Side-chain changes in a minibinder against a Ferroplasma HotDog domain

The site on this HotDog ACOT-type domain-containing protein from Ferroplasma poses a mixed chemical problem. A strand edge offers backbone hydrogen bonds, while the helix beside it presents greasy leucines among charged arginines. A binder has to cover the nonpolar surface without leaving polar groups buried and unpaired. No experimental data stand behind the structures or outcomes described here; all are predictions.

Target sequence: MGKKVSESEVRSEIIVLPEDTNMFGDLYGGRLVEWMDNIGSITAFKHSRKKVVTGSIDSLFFLSPIKLGYIVHLHSMVTYTTKSTMEIEIDVSSENVITGNKNVTTRAFFTYVALDESGHASEIPEIIPESDEEKKRLEDAKNRSEYRLQALSNLRKNLN

Starting binder, 63 residues: QRLRETIFFPSPRFIEALKESGDLEYAEELEEARRLGLENGVSPSSDPNDPDIVVLRYTEEVN

Predicted structure:
């Protein structure tokens, strides 16, 4: 049986603290990736109810730093599944706590594989998109899987 | 100017899981990319829980 996208969706809000920033008050990119992986893993677990391992990150970077004291909004949802793998989109926006203005800053796609207790690939439920937006995300995810293969091919050429 | 970065974590464990799930083309591409990365001096991960991971990065500009 499949699962609806909404059954594993996660939203989180995190305030940027001094220890999260560089000397200019900008959130470290690595810290943001850590937050995204944590939220993405939760969505992957909720969908599969299995241990998951991250296989790849495909992200679009927006050149808009997130500042100390801003609220970071993270929204995580399954976009696409295979027999044992899932792609999870994580949308990141920032909010100025004084003005309430929000800006979209990053969108990333994490690929996870589900494992059974023996460490072998485990089958997971199919994803069931309901809204037009969720259906669009599924179609776009199919294109991203082809992009990842092309990126691997290009990476291999650079290594030679 | 916008950058797109794709980061792959091809461990033997992840590659084998992909093969078991039937994602053979992706698994084979990752396996070859991992081999070439090691041949070209890309260091394995320092993660003690999975020291066999090789981290591969591909970056490009997007319009």
């Amino acid at each position: 049986m499949g699962k609806k996208v909404s059954e594993s969706e996660v939203r989180s809000e995190i305030i940027v603290l001094p220890e999260d920033t560089n000397m200019f008050g900008d959130l470290y990119g690595g810290r943001l990736v850590e937050w995204m992986d944590n939220i993405g893993s939760i969505t992957a677990f909720k969908h599969s109810r299995k241990k998951v391992v991250t296989g790849s990150i495909d992200s679009l970077f927006f050149l808009s730093p997130i500042k100390l004291g801003y609220i970071v909004h993270l929204h995580s949802m399954v976009t696409y599944t295979t027999k044992s793998t899932m792609e999870i989109e994580i949308d990141v926006s920032s909010e100025n706590v004084i003005t309430g203005n929000k800006n979209v800053t990053t969108r990333a796609f994490f690929t996870y594989v589900a494992l059974d207790e023996s460490g072998h690939a485990s089958e997971i439920p199919e994803i069931i998109p309901e809204s037009d937006e969720e259906k669009k995300r599924l179609e776009d995810a199919k294109n991203r899987s082809e992009y990842r293969l092309q990126a691997l091919s290009n990476l291999r050429k650079n290594l030679n | 100017q916008r950058l797109r970065e794709t980061i792959f974590f091809p461990s033997p464990r992840f590659i084998e899981a992909l093969k078991e799930s039937g994602d053979l083309e992706y698994a084979e591409e990752l396996e070859e990319a991992r081999r070439l990365g090691l041949e070209n001096g890309v260091s394995p991960s320092s993660d003690p829980n999975d020291p066999d991971i090789v981290v591969l990065r591909y970056t490009e500009e997007v319009n």

In the starting model, the binder's first strand paired with the target's Gly55, Ile57 and Ser59. Its first helix lay over the target's Val113, Leu115 and Ala121, and its second helix and second strand met the target helix that carries Tyr147 and Leu152. Each mutant was made from the best design so far and compared with it.

The first mutant, F8Y, altered a first-strand phenylalanine that rested against the target's Leu152 and Leu155. Predicted affinity rose, and the mutation was carried forward. Tyr8 kept both leucine contacts and formed hydrogen bonds to the target backbone at Arg148 and Leu152. The likely benefit was a polar anchor gained without giving up the ring's nonpolar packing.

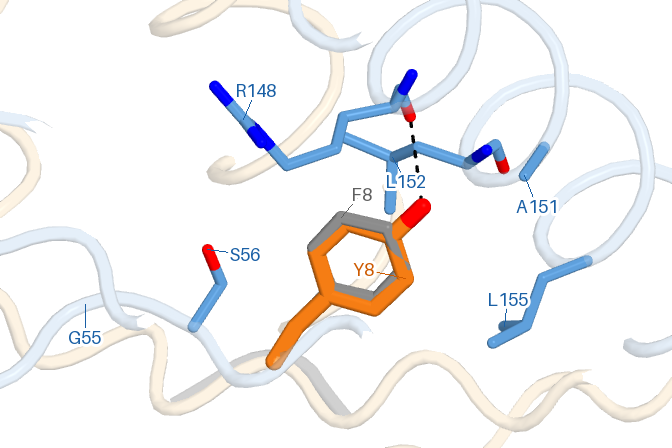
F8Y near target Arg148, Leu152 and Leu155, with the old side chain in gray, the new one in orange and target residues in blue. The close-ups each come from a single predicted structure, whose polar contacts are dashed; the description keeps to bonds found in a majority of the models.

Y8R+A17L+S21Q replaced that tyrosine and two first-helix residues: Ala17, which touched the target's Ala121, and Ser21, which hydrogen-bonded to the target's Ser84. The combination was predicted to be severely damaging, with no reliable binding pose. Arginine would bring charge against the leucines, and the larger helix residues might crowd the target, but these effects could not be separated.

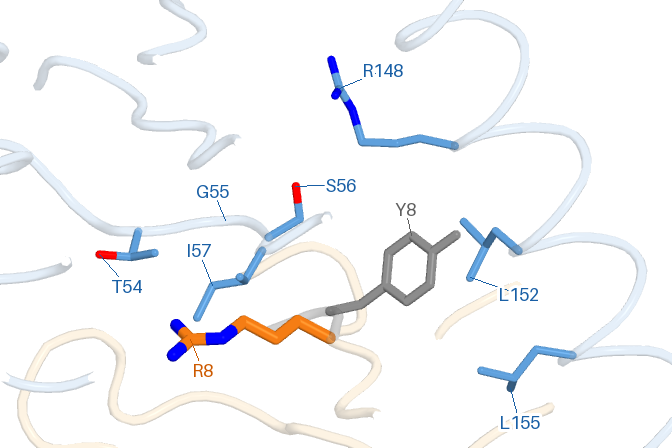
Y8R, overlaid on the earlier pose, with target Arg148, Leu152 and Leu155.

In T6I+S11R+L24I, only the first-strand Thr6 had a steady partner beforehand, the target's Asp58; Ser11 lay in a loop and Leu24 in the second helix. The modelled interface improved, and all three mutations were kept. Ile6 extended its packing to the target's Tyr147 and Arg148, while Arg11 lay against the target's Val53 and hydrogen-bonded to the backbone of Thr54. Ile24 made no lasting contact. The added packing and hydrogen bond were plausible sources of the gain, although neither was tested alone.

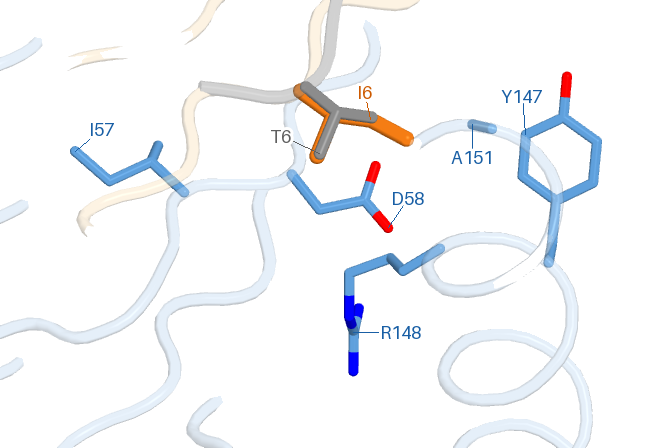
T6I with target Asp58, Tyr147 and Arg148.

I6H+L30V+E60W changed the new Ile6, the second-helix Leu30 that touched the target's Leu152, and the second-strand Glu60 that hydrogen-bonded to the target's Tyr147. It was predicted to destabilize the complex greatly, and no pose could be assigned with confidence. A polar ring at position 6, a shorter side chain at 30 and a bulky indole at 60 could each have disturbed the fit against the target helix.

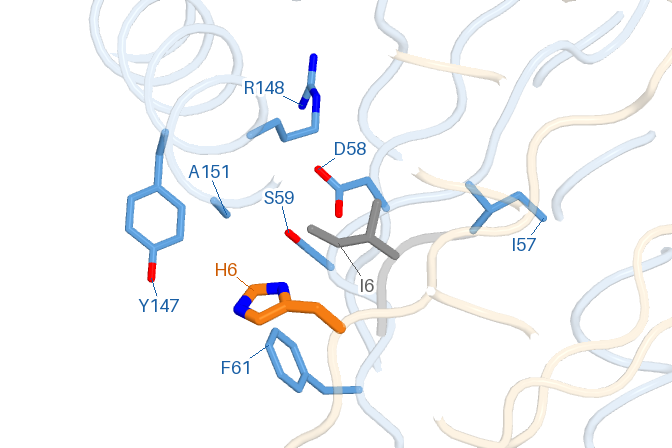
I6H with target Asp58, Tyr147 and Arg148.

The mutant L3Y+F9L+Y26V involved Leu3, which paired by backbone with the target's Phe61 and touched its side chain, and Phe9, which covered the target strand from Thr54 to Ile57. Tyr26, in the second helix, leaned on the target's Leu149 and Leu152. Predicted affinity fell sharply, leaving no dependable pose. Replacing two interface rings with smaller side chains may have left gaps, though the tyrosine at position 3 could also have contributed.

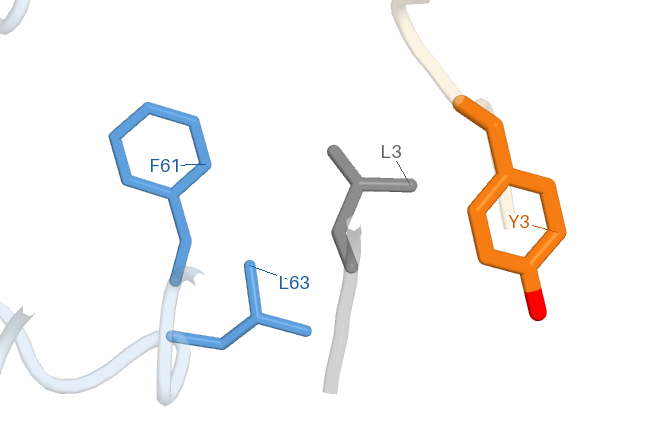
L3Y, overlaid on the earlier pose, with target Phe61 and Leu63.

L3F+Y26I+L56V revisited Leu3 and Tyr26 and shortened the second-strand Leu56, which only grazed the target's Leu152, Leu155 and Leu159. The modelled interface deteriorated badly, and the binder's placement was uncertain. Like the preceding mutant, it put a ring at position 3 and removed one at 26, so either change might have been a shared cause.

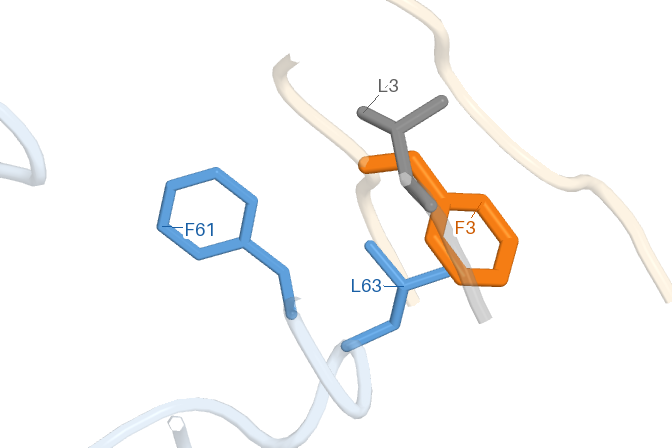
L3F, overlaid on the earlier pose, with target Phe61 and Leu63.

R13Q+L36I altered first-helix Arg13, which lay against the target's Leu115, and second-helix Leu36, which touched the target's Leu159. The pair was predicted to stabilize the complex and was carried forward. Both new residues kept those partners, and the binder's Glu16 gained contact with the target's Ala121. Arg13 had been near the target's Lys51 in the starting model, so a neutral glutamine may have eased charge repulsion, but the contacts did not establish which mutation helped.

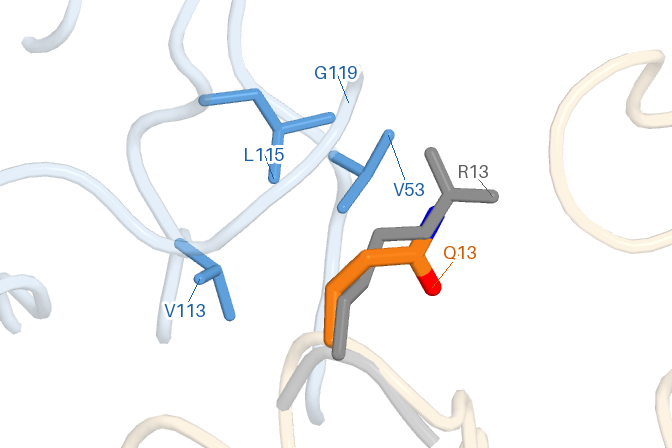
R13Q with target Val53, Val113 and Leu115.

I6L+R11I exchanged Ile6, packed against the target's Asp58, Tyr147 and Arg148, and Arg11, which met the target's Val53 and Thr54. The effect was predicted to be strongly damaging, and no credible pose emerged. Isoleucine cannot make the arginine's side-chain hydrogen bond. Leucine, like the histidine tried at position 6, also lacks the β-branching of threonine and isoleucine, which tends to favor a strand. Either loss could have mattered.

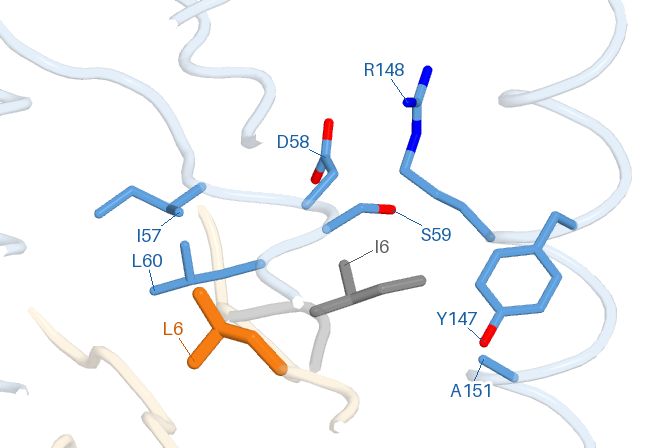
I6L with target Asp58, Tyr147 and Arg148.

R4Q+E32Q neutralized two binder charges. First-strand Arg4 had formed a salt bridge with the target's Asp58 and touched Tyr147, and second-helix Glu32 had lain against the target's Arg156. Predicted affinity fell steeply, with no well-defined complex. Glutamine can hydrogen-bond but cannot form an ion pair, so lost charge complementarity at one or both sites was a reasonable explanation.

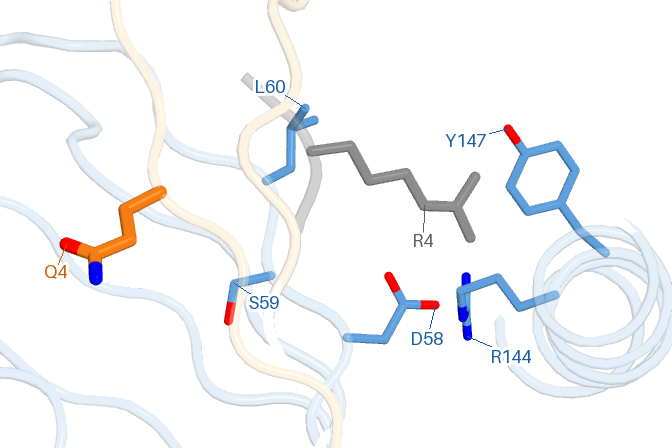
R4Q, overlaid on the earlier pose, with target Asp58 and Tyr147.

Q1Y+D47A changed the terminal Gln1, which brushed the target's Phe62 and Leu63, and Asp47, a loop residue with no regular target partner. The pair was predicted to be tolerated but offered no clear gain, and it was not kept. Tyr1 only skimmed the target's Phe61 and Phe62, and Ala47 found no partner, suggesting that both positions were peripheral.

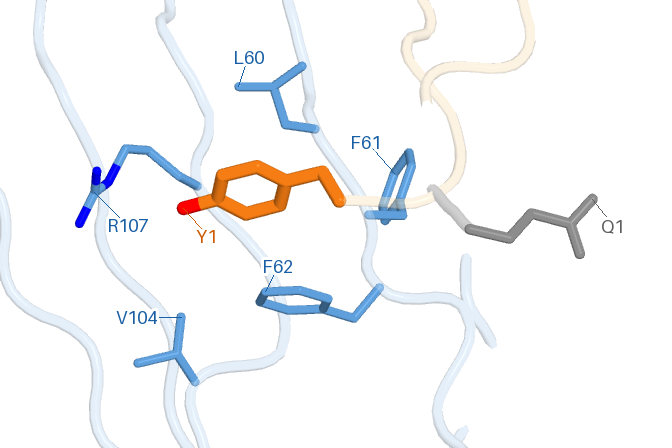
Q1Y near target Phe61 and Phe62, with the old binder overlaid on the new pose.

Q13L+S21R modified the first helix, where Gln13 touched the target's Leu115 and Ser21 now sat against the target's Thr82. This mutant was predicted to destabilize the complex severely and gave no trustworthy pose. Arginine is much larger than serine and would bring positive charge near the target's Lys83, although an effect of Leu13 could not be excluded.

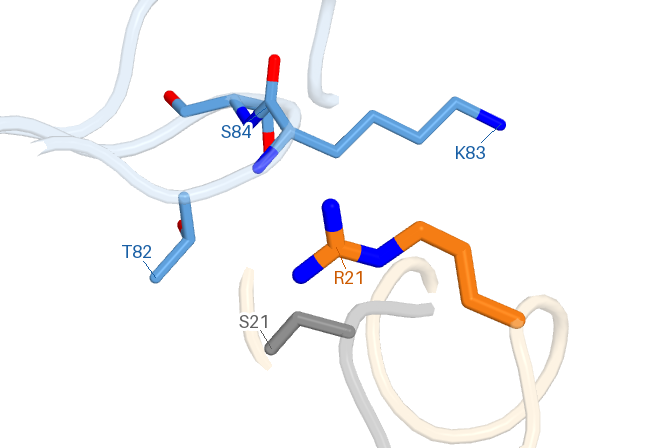
S21R, overlaid on the earlier pose, with target Thr82, Lys83 and Ser84.

E32D shortened the binder glutamate that lay against the target's Arg156 by one carbon. The modelled interface deteriorated markedly. Asp32 kept the contact and even formed a salt bridge with that arginine, but elsewhere contacts shifted, and the binder's Glu60 lost its hydrogen bond to the target's Tyr147. The local contacts did not explain the result. Aspartate's weaker tendency to form a helix was one possible cause.

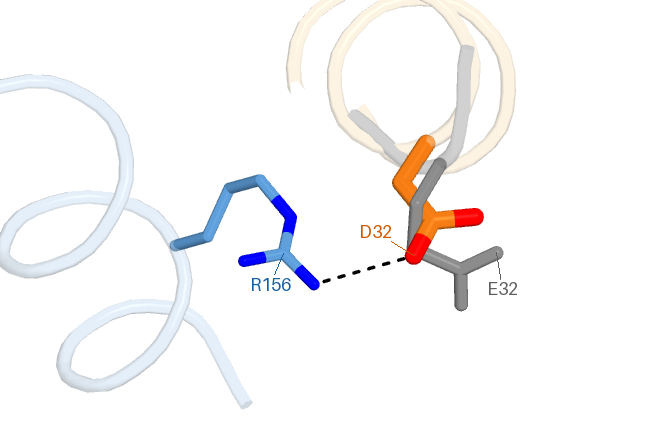
E32D with target Arg156.

S21M replaced the small binder serine beside the target's Thr82 with a long nonpolar side chain. It was predicted to be highly damaging. Met21 reached the target's Lys83, Ser84 and Ala121, but the backbone hydrogen bond between the binder's Leu3 and the target's Phe61 disappeared. Together with the glutamine and arginine mutants, this suggested that extra bulk at position 21 disturbed the seating of the binder.

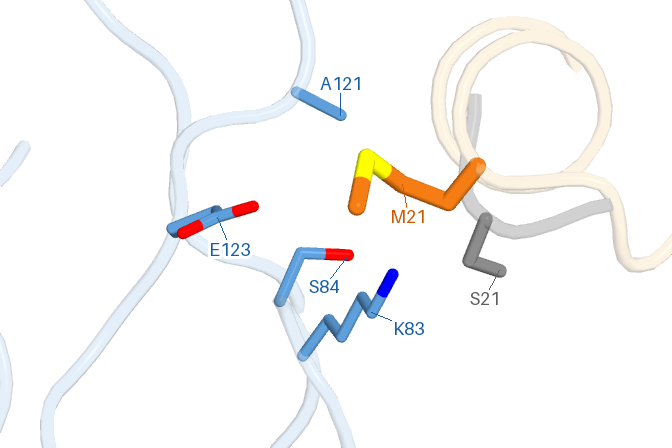
S21M near target Lys83, Ser84 and Ala121, with the old binder overlaid on the new pose.

L3E introduced a charge where the binder's Leu3 paired with the target's Phe61 and packed against Phe61 and Leu63. Predicted affinity was essentially unchanged, and the leucine was retained. Glu3 gave up the packing but preserved the backbone hydrogen bond, implying that the leucine's side-chain contacts contributed little.

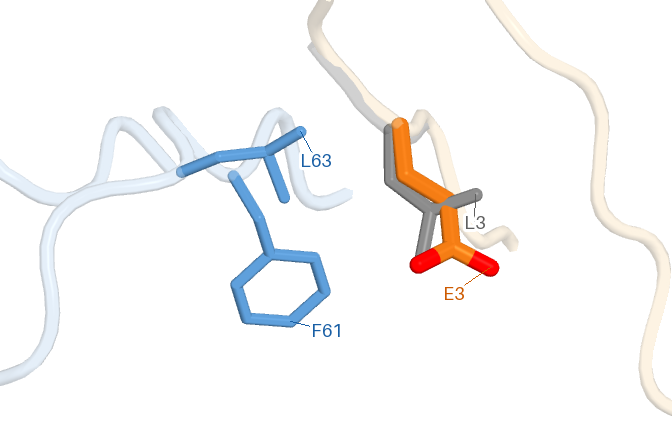
L3E with target Phe61 and Leu63.

E29V replaced a second-helix glutamate that lay along the target's Leu149, Leu152 and Ser153 and formed a salt bridge with Arg156. A large fall in affinity was predicted. Val29 touched only the target's Leu149, the pose shifted, and the binder's Tyr8 lost its hydrogen bond to the target's Leu152. Glutamate probably suited this spot because its carbon chain covered leucines while its charged tip reached the arginine, a span that valine could not match.

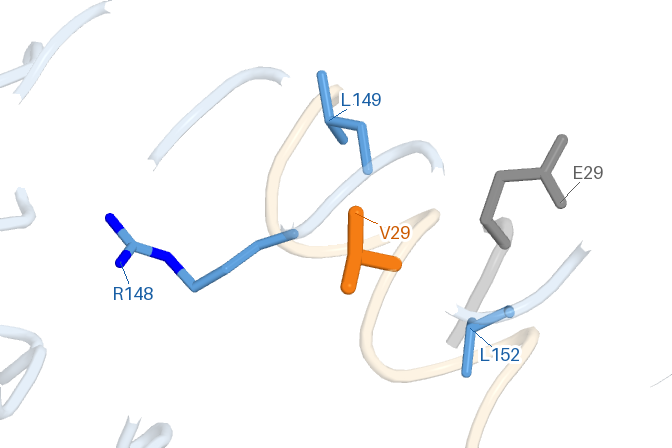
E29V near target Arg148, Leu149 and Leu152, with the old binder overlaid on the new pose.

F9Q+D47A+Y58F combined the earlier loop mutation with changes to Phe9, which covered the target's Thr54, Gly55 and Ile57, and second-strand Tyr58, which hydrogen-bonded to the target's Tyr147 and touched Ala151. The modelled interface deteriorated drastically, and the pose was unresolved. Since D47A had been tolerated in another mutant, the loss of the ring at position 9, the hydroxyl at 58, or both was the likelier cause.

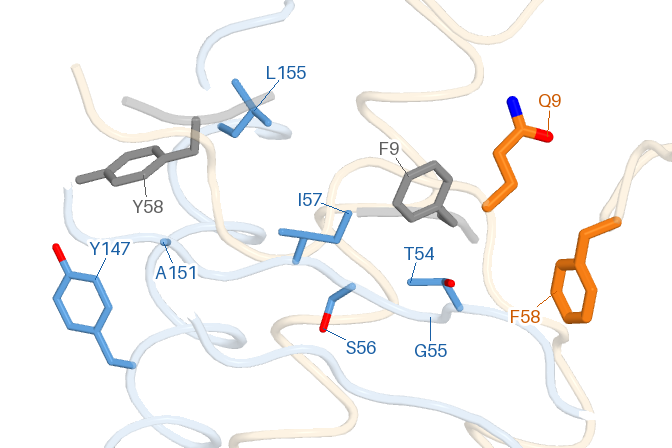
F9Q+Y58F, overlaid on the earlier pose, with target Thr54, Gly55, Ile57, Tyr147 and Ala151.

Y26F+L30F altered two second-helix residues that both touched the target's Leu152, with Tyr26 also reaching Leu149. The pair was predicted to destabilize the complex substantially and was not kept. Phe26 instead met the target's Thr111 and Phe30 met Gly55 and Ser56, while the binder's Tyr8 lost its hold on the target's Arg148. The two rings apparently rearranged the packing around the target helix, but their separate roles were unknown.

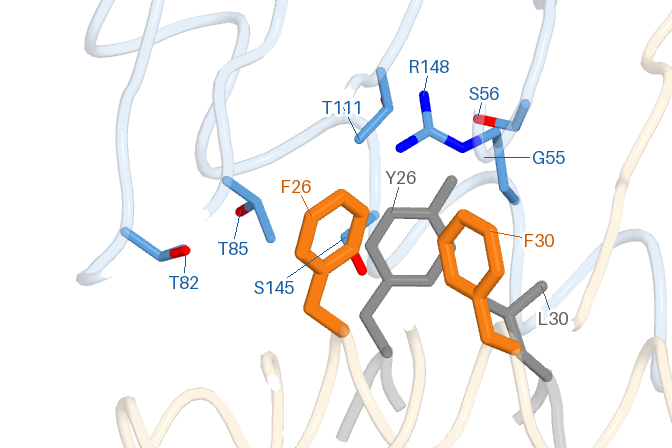
Y26F+L30F near target Gly55, Ser56 and Thr111, with the old binder overlaid on the new pose.

The best design overall carried T6I+F8Y+S11R+R13Q+L24I+L36I. It had a confidently modelled interface, and its predicted affinity was far above that of the starting binder.

Final binder sequence: QRLREIIYFPRPQFIEALKESGDIEYAEELEEARRIGLENGVSPSSDPNDPDIVVLRYTEEVN

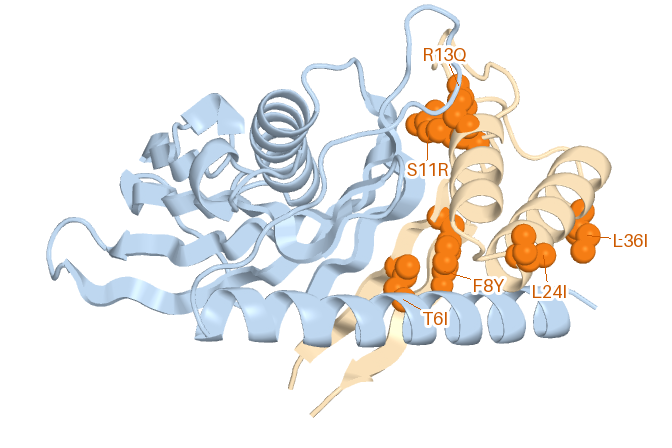
The final complex, with the target in pale blue, the binder in pale orange and side chains that differ from the start as orange spheres.

The predictions favor a binder whose first strand pairs through residues 3, 5, 7 and 9 with the target edge from Gly55 to Phe61. The clearest side-chain preferences, from single mutations, are for tyrosine at binder position 8 to pack on and hydrogen-bond to the target helix, glutamate at 29 and 32 facing the target's Arg156, and a small residue such as serine at 21. Combined mutations give less certain support for a β-branched nonpolar residue at 6, arginine at 4 and 11, phenylalanine at 9, glutamine at 13 and isoleucine at 36. They also argue for keeping the binder's Tyr26 and Leu30 on the target's Leu152, and its Tyr58 and Glu60 as hydrogen-bond partners of the target's Tyr147.

Binder positions 1 and 47 appear permissive, and position 3 accepts glutamate, though rings there occurred only in mutants predicted to be much weaker. The predictions argue against adding bulk at 21, shortening the glutamates at 29 or 32, stripping rings from the interface, and accepting a new local contact at the cost of strand pairing or the grip on the target helix.